# Mutating a nanobody against a Paracoccus Lrp/AsnC protein

The target was an Lrp/AsnC ligand binding domain-containing protein from Paracoccus.

Target sequence: MRPVFVQFRCTPGKTYEVADAIYDREVVSELYSTSGEYDLLAKVYVPEDEDVGHYLSERLFDIPGINRTLTTMTFRAF

Starting nanobody, numbered sequentially along the chain: EVQLVESGGGLVQAGGSLRLSCVASGITFSNHLMAWYRQPPGNERDWVATILGGYTNAADSVKGRFTVSRDNAKNTLYLQMNSLEPEDTATYYCWDFGVLIWGQGTLVTVSS

Computed backbone of the complex, before any changes:
């Protein structure tokens, strides 16, 4: 499994509701609220045999209140 | 405001080729995770191929036949489809994971 980082921009006033929904999907290893353009940062381990975009979309991106995402792929840990 | 518009679909005989285009307007998608999906008649949408920068991936059913690419200067996503088979008949949609929107779709019909 490889880690992928996903940032979420939520509908104003919905960040905690979205965070609870993300957490309940039981796919994130870490979830934080953040300052800046995005409201949440998640660390997600994606199976090596899964497509990153499809995996994330099936499990997370249908949650109401998510307006934008930014997916950052990783290649090597140091 | 933000739109994705697919084009390039049509009727093609088995073994033929088509190139689909998806033009984005209202945003620059250069750092967005993007994908092609398809919906065969009477069926659910299936994932086809994904691209982010130099990363690409394709479903096993189309691997070696379909190639996803992008031209950031034209804000356009492409799907080159070769060795088309009748089971590739579907409406093809582009999807932008960054802004979570679909295009309207372009129909591809592959005849025997």
């Amino acid at each position: 499994m490889r880690p992928v980082f996903v940032q979420f921009r939520c509908t104003p006033g919905k960040t905690y509701e979205v965070a609870d929904a993300i957490y309940d999907r039981e796919v994130v290893s870490e979830l934080y609220s953040t300052s800046g353009e995005y409201d949440l940062l998640a660390k997600v381990y994606v199976p090596e045999d899964e497509d990153v975009g499809h995996y994330l979309s099936e499990r997370l991106f249908d949650i109401p209140g998510i307006n934008r995402t930014l997916t950052t792929m990783t290649f090597r840990a140091f | 405001e933000v739109q994705l518009v697919e084009s390039g679909g049509g009727l093609v005989q088995a073994g033929g080729s088509l190139r689909l285009s998806c033009v984005a307007s209202g945003i620059t998608f250069s750092n967005h995770l993007m994908a092609w999906y398809r919906q065969p008649p009477g069926n659910e949408r299936d994932w086809v191929a994904t691209i982010l920068g130099g990363y690409t991936n394709a479903a096993d059913s189309v691997k070696g036949r379909f190639t996803v690419s992008r031209d950031n200067a034209k804000n356009t996503l492409y799907l080159q489809m070769n060795s088309l088979e009748p089971e590739d008949t579907a409406t093809y949609y582009c999807w932008d994971f960054g802004v979570l929107i679909w295009g309207q779709g372009t129909l591809v019909t592959v005849s025997s």

All structures and binding changes described here were computed predictions, not measurements.

## The CDR3 backbone and the CDR2 side chains

The G98N mutant looked like a better binder in the prediction than the starting design, the first baseline. Gly98 in CDR3 had hydrogen-bonded to target Thr69, backbone to backbone. Asn98 kept that pairing, packed against Thr69 and reached its backbone with a side-chain hydrogen bond. Adding a side chain where glycine had none may have helped to seat the loop. G98N was carried forward.

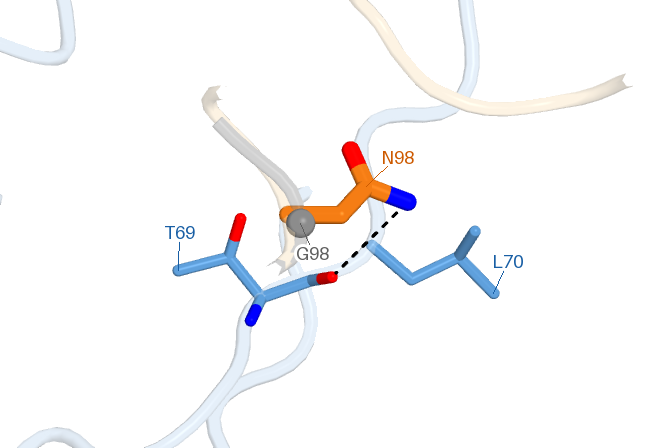
G98N beside target Thr69 and Leu70, with the old side chain in gray, the new one in orange and target residues in blue. Each close-up shows one of several predicted models, with close polar atoms joined by dashes; the description keeps to bonds found in a majority of the models.

T50L+L52G, applied to this baseline, yielded a far looser predicted binder. In CDR2, Thr50 had hydrogen-bonded to target Asp51, and Leu52 had rested against target Met73. The mutant could not be placed reliably on the target. Leucine cannot donate threonine's hydrogen bond and glycine offers little to pack with, so either mutation could have been responsible.

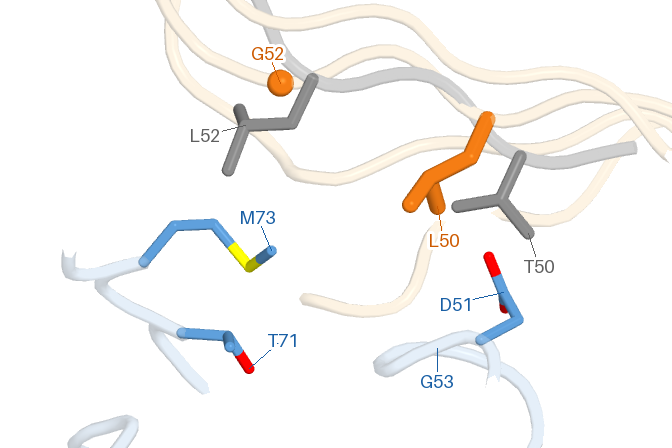
T50L+L52G with target Asp51, Gly53, Thr71 and Met73.

N98G+L100Y was a predicted loss for binding. Gly98 retained only the backbone pairing with target Thr69. Tyr100 kept leucine's contacts with target Phe61, Ile66 and Thr69, added Asn67 and Arg68, and hydrogen-bonded to the Phe61 backbone. Elsewhere, binder Tyr37 let go of target His54. Since the mutant also undid an earlier gain, the tyrosine could not be blamed alone.

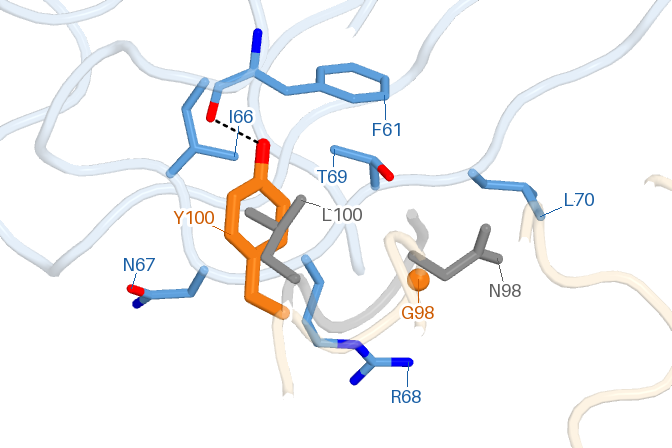
N98G+L100Y with target Phe61 and the stretch from Ile66 to Leu70.

After L100T, the predicted affinity was far lower than the baseline's. Leu100 had lain against target Phe61, Ile66 and Thr69, whereas Thr100 made no lasting contact. Packing was also lost between binder Tyr37 and target His54, and between binder Val99 and target Arg68. Threonine was probably too short and polar for this largely hydrophobic patch.

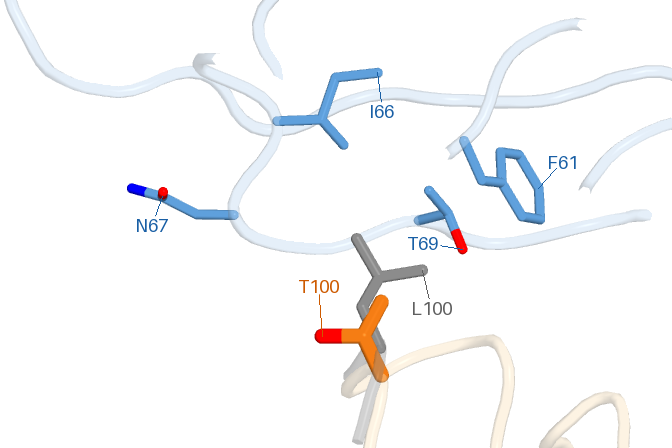
L100T with target Phe61, Ile66, Asn67 and Thr69.

For T50I, the prediction was sharply reduced binding. Thr50 had both packed against and hydrogen-bonded to target Asp51; with isoleucine, no trustworthy bound arrangement emerged. The two side chains share a branched shape, but isoleucine is larger and lacks the hydroxyl, which suggested that a small hydrogen-bond donor suited this spot beside the carboxylate.

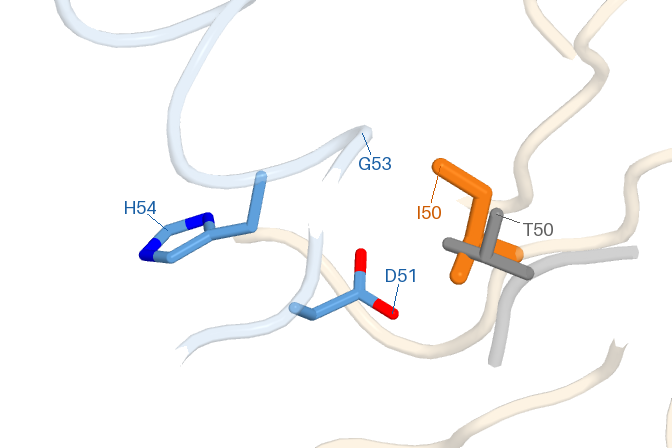
T50I with target Asp51, Gly53 and His54.

## The target helix and neighboring Asp51

The L33G+F97V mutant came out of the modelling as a worse binder than the baseline. Gly33 gave up leucine's packing against target Gly53 and Thr71. Val97 still touched target Phe61 and bonded through its backbone to Thr69, but no longer reached Gly53, His54 or Ser57 on the helix. Binder Tyr55 also lost its hold on target Asp51 and Val52. New contacts, including binder Trp95 with target Ser57, apparently did not make up for the smaller side chains.

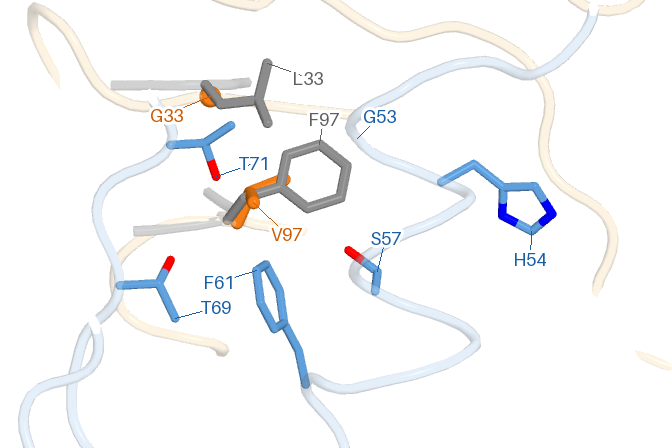
L33G+F97V with target Gly53, His54, Ser57, Phe61, Thr69 and Thr71.

F97Y yielded a tighter predicted binder. Like phenylalanine, Tyr97 lay against target Gly53, Ser57 and Phe61 and bonded through its backbone to Thr69. At target His54, it exchanged packing for a hydrogen bond to the backbone. The hydroxyl plausibly added a polar anchor while the ring kept most of its fit. F97Y joined G98N in the baseline.

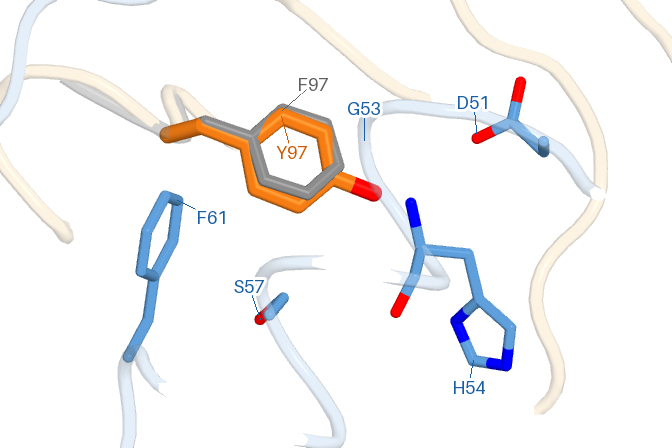
F97Y with target Asp51, Gly53, His54, Ser57 and Phe61.

T50N+N57F was a large loss for predicted binding. Asn50 preserved threonine's hydrogen bond and packing with target Asp51, but Phe57 could only pack where Asn57 had also bonded. Hydrogen bonds from binder Tyr55 to target Asp51 and from binder Tyr37 to target His54 disappeared too. The larger residues may have disturbed this polar network, though their separate effects were unresolved.

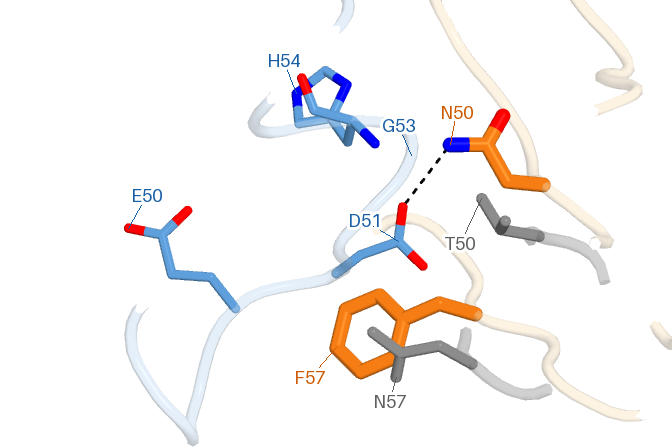
T50N+N57F with target Glu50, Asp51, Gly53 and His54.

## The target strand and the interface rim

After N31S+N98V, the computed affinity was about the same, and the baseline stayed. Ser31 lost asparagine's glancing contact with target Leu70. Val98 kept the backbone pairing with target Thr69 but traded the side-chain contacts there for packing against Arg68. Binder Leu100 gained contact with target Thr69, while binder Leu33 and Tyr55 parted from target Gly53 and Val52, respectively. Asn98's side-chain hydrogen bond thus seemed replaceable in this setting.

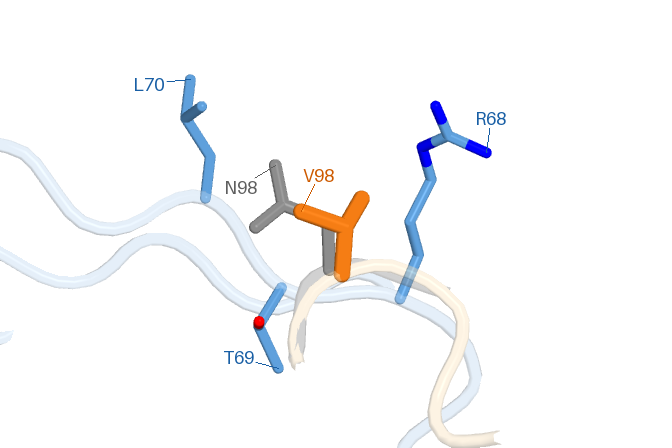
N98V with target Arg68, Thr69 and Leu70.

N31D was predicted to do essentially nothing to binding and was not kept. Asn31 in CDR1 had only grazed target Leu70, and Asp31 had no consistent partner. The position was probably too peripheral for the new charge to matter.

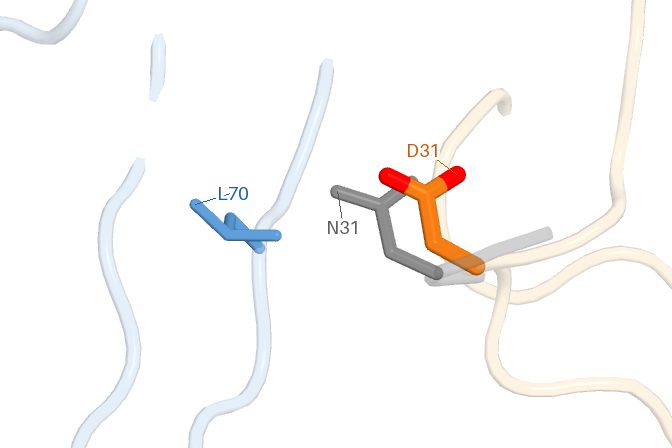
N31D with target Leu70.

The F29I+T56I mutant looked like a better binder than the baseline in the prediction. Neither position made steady contact with the target before or after. Elsewhere, binder Trp47 gained a hydrogen bond to target Asp51, and binder Asn98 lost its side-chain bond to the target Thr69 backbone. An indirect shift in the loops was possible, but the contacts did not clearly explain the gain or assign it to either mutation. Both entered the baseline.

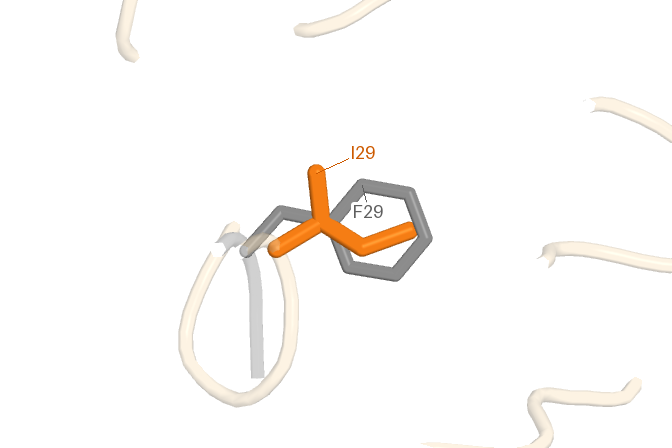
F29I, with no target residue close enough to be drawn.

N98T, applied to this new baseline, yielded a looser predicted binder. Thr98 kept asparagine's backbone pairing with target Thr69 and added packing against Arg68. The contacts did not explain the loss, especially as valine had made the same ones in an earlier, neutral double mutant.

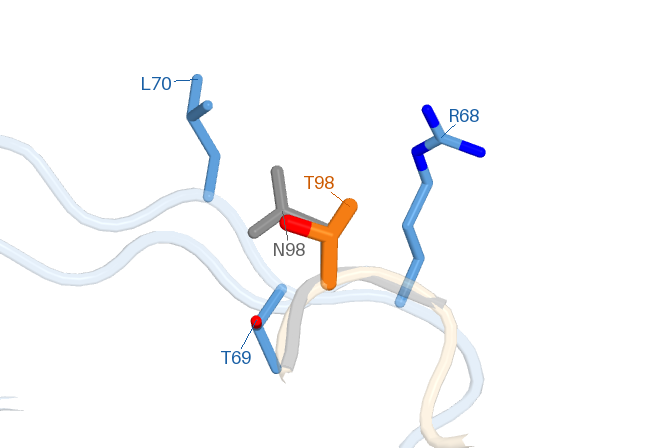
N98T with target Arg68, Thr69 and Leu70.

## CDR2 around target Asp51

N57G was binding-neutral in the prediction and was not adopted. Asn57 had hydrogen-bonded to and packed against target Asp51, which Gly57 only brushed. Binder Tyr55 gained packing against that aspartate, perhaps compensating. A hydrogen bond seen in a model can therefore contribute less than its presence suggests.

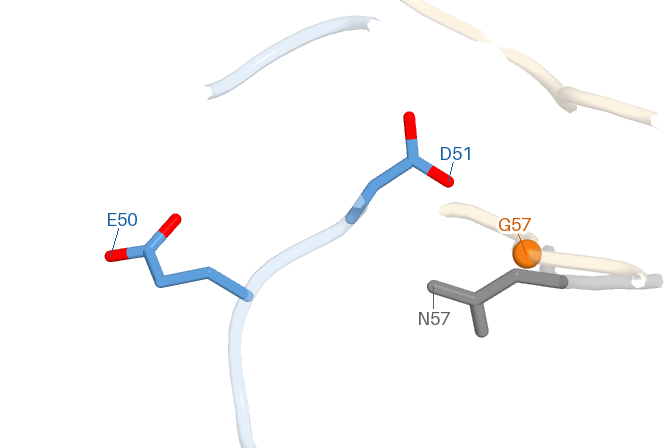
N57G with target Glu50 and Asp51.

After N57T+L100N, the modelled affinity was much lower. Thr57 still hydrogen-bonded to target Asp51, though without asparagine's packing, while Asn100 lost leucine's contacts with target Phe61 and Ile66. Binder Tyr55 also lost its bond to Asp51. The earlier single mutants pointed to the polar residue at position 100 as the likelier cause, although this pair did not isolate it.

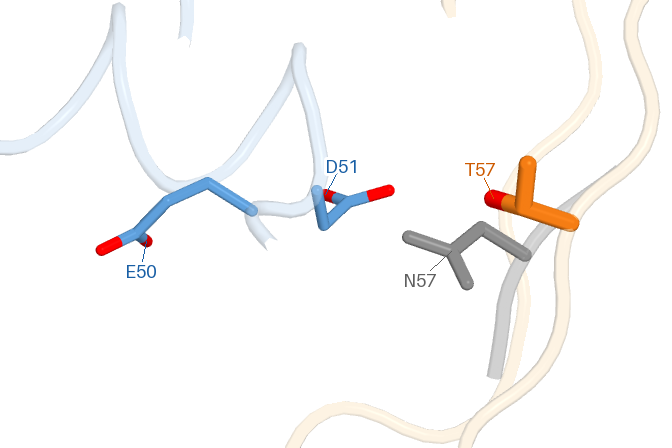
N57T with target Glu50 and Asp51.

For Y55I, the prediction was greatly reduced binding. Tyr55 had hydrogen-bonded to target Asp51 and the Val52 backbone while packing against Val52 and Met73. Ile55 touched only target Phe75, and binder Trp47 lost its bond to Asp51. The site appeared to favor tyrosine's combination of a broad ring and a polar tip, neither of which isoleucine supplies.

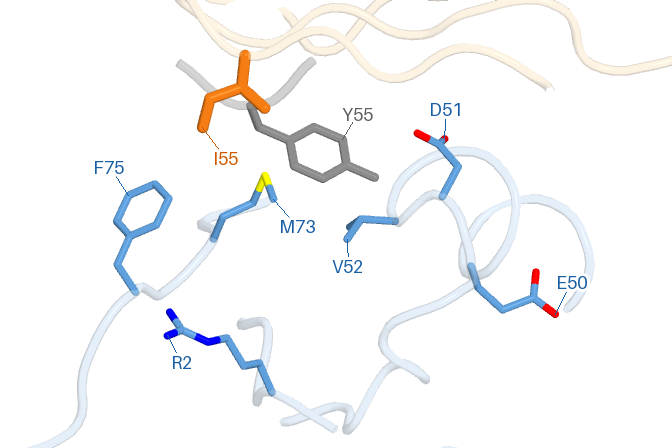
Y55I with target Arg2, Glu50, Asp51, Val52, Met73 and Phe75.

## CDR3 near target Phe61 and Arg68, with CDR2

The V99A mutant looked neither better nor worse than the baseline in the modelling, so valine stayed. Val99 had packed against target Arg68, whereas Ala99 merely skimmed Asn67, and binder Leu100 picked up contact with target Thr69. The valine's packing seemed to be minor or easily offset.

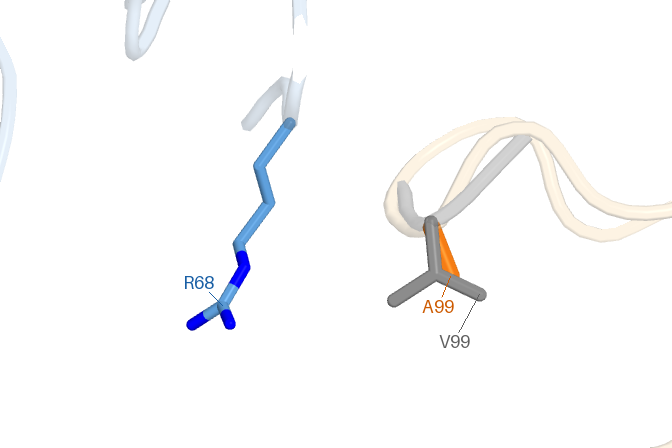
V99A with target Arg68.

Y97N+L100W yielded a much looser predicted binder, with no dependable placement on the target. Tyr97 had spanned the target helix and Phe61, and Leu100 had covered Phe61 and Ile66. Asparagine removed the ring from one position while tryptophan may have crowded the other, but their effects could not be separated.

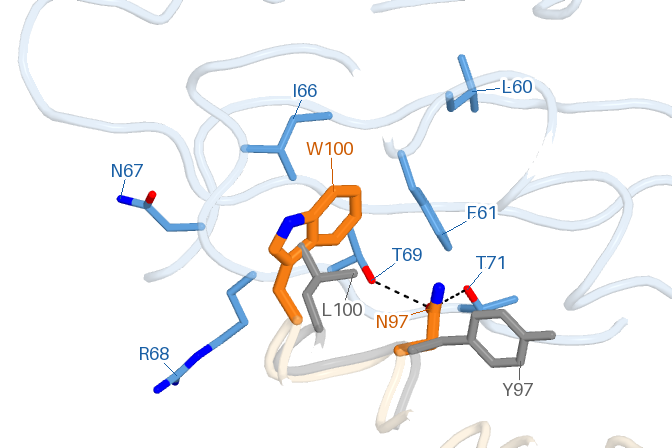
Y97N+L100W with target residues including Phe61, Ile66 and Thr69.

T50D+V99P was a heavy predicted loss for binding and also left the bound arrangement uncertain. Thr50 had bonded to target Asp51, and Val99 had leaned on target Arg68. Asp50 would set one negative charge beside another, while Pro99 could distort the CDR3 backbone next to its pairing with target Thr69. Either could account for the result.

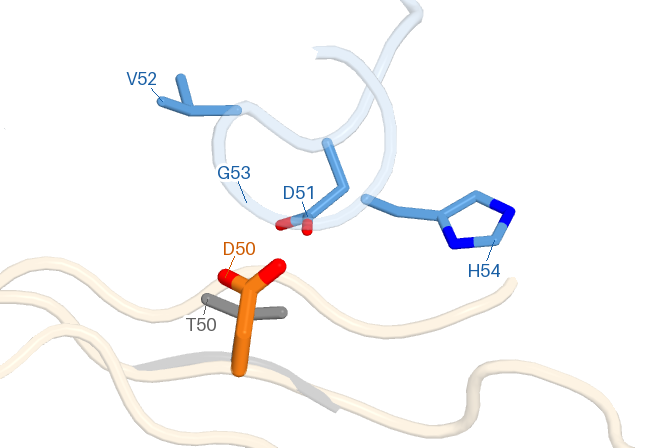
T50D, laid onto the earlier design's pose, with target Asp51, Val52, Gly53 and His54.

After L52W+Y97F, the expected affinity was far below the baseline's. Trp52 packed against target Met73 as leucine had, and Phe97 touched target His54 without tyrosine's hydrogen bond to its backbone. Binder Trp47 lost its bond to target Asp51, and binder Tyr55 and Asn57 lost packing against target Val52 and Asp51, respectively. The bulky tryptophan may have displaced its neighbors, compounding the reversal of an earlier gain.

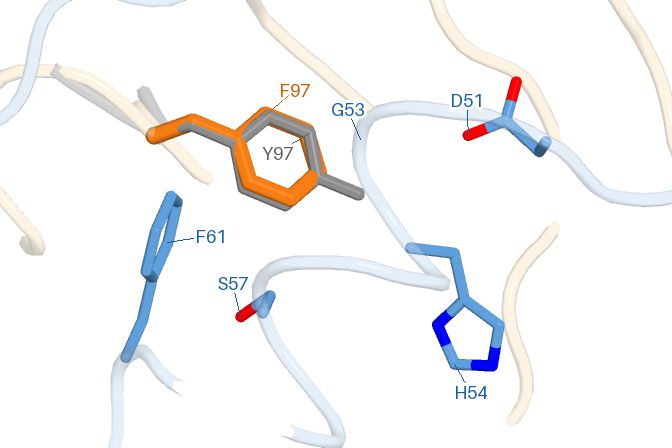
Y97F with target Asp51, Gly53, His54, Ser57 and Phe61.

## The interface as a whole

The best design carried F29I+T56I+F97Y+G98N. It was predicted to bind far better than the starting nanobody, and its interface was modelled with confidence.

Final sequence: EVQLVESGGGLVQAGGSLRLSCVASGITISNHLMAWYRQPPGNERDWVATILGGYINAADSVKGRFTVSRDNAKNTLYLQMNSLEPEDTATYYCWDYNVLIWGQGTLVTVSS

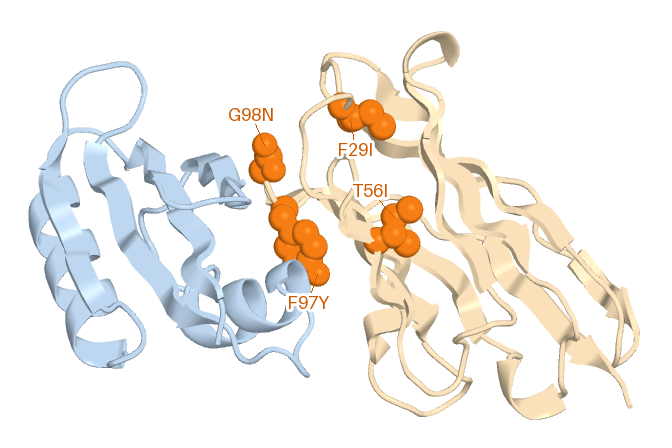
The final complex, with the target in pale blue, the binder in pale orange and the side chains that differ from the start as orange spheres.

Around target Asp51, the predictions favored hydrogen-bond donors, above all a small threonine at binder position 50 and an aromatic tyrosine at 55. Every mutant that lost the Tyr55 bond to Asp51 fared worse, whereas binder Asn57 was dispensable. The binder's framework residues Tyr37 and Trp47 met target His54, and its Leu33 and Leu52 supplied nonpolar packing nearby.

In CDR3, the predictions favored tyrosine at 97 against the target helix and Phe61, and leucine at 100 against target Phe61 and Ile66. Between them, position 98 paired with the target Thr69 backbone; asparagine did better there than glycine or threonine, and valine was tolerated alongside N31S. Binder positions 31 and 99 accepted modest changes, and the isoleucines at 29 and 56 helped as a pair for unclear reasons.

The clearest things to avoid were a larger nonpolar residue at 50, loss of the tyrosine at 55, and a short polar residue at 100. Double mutants also argued, less directly, against a negative charge beside target Asp51, glycine or tryptophan at 52, removal of the ring at 97, and proline at 99.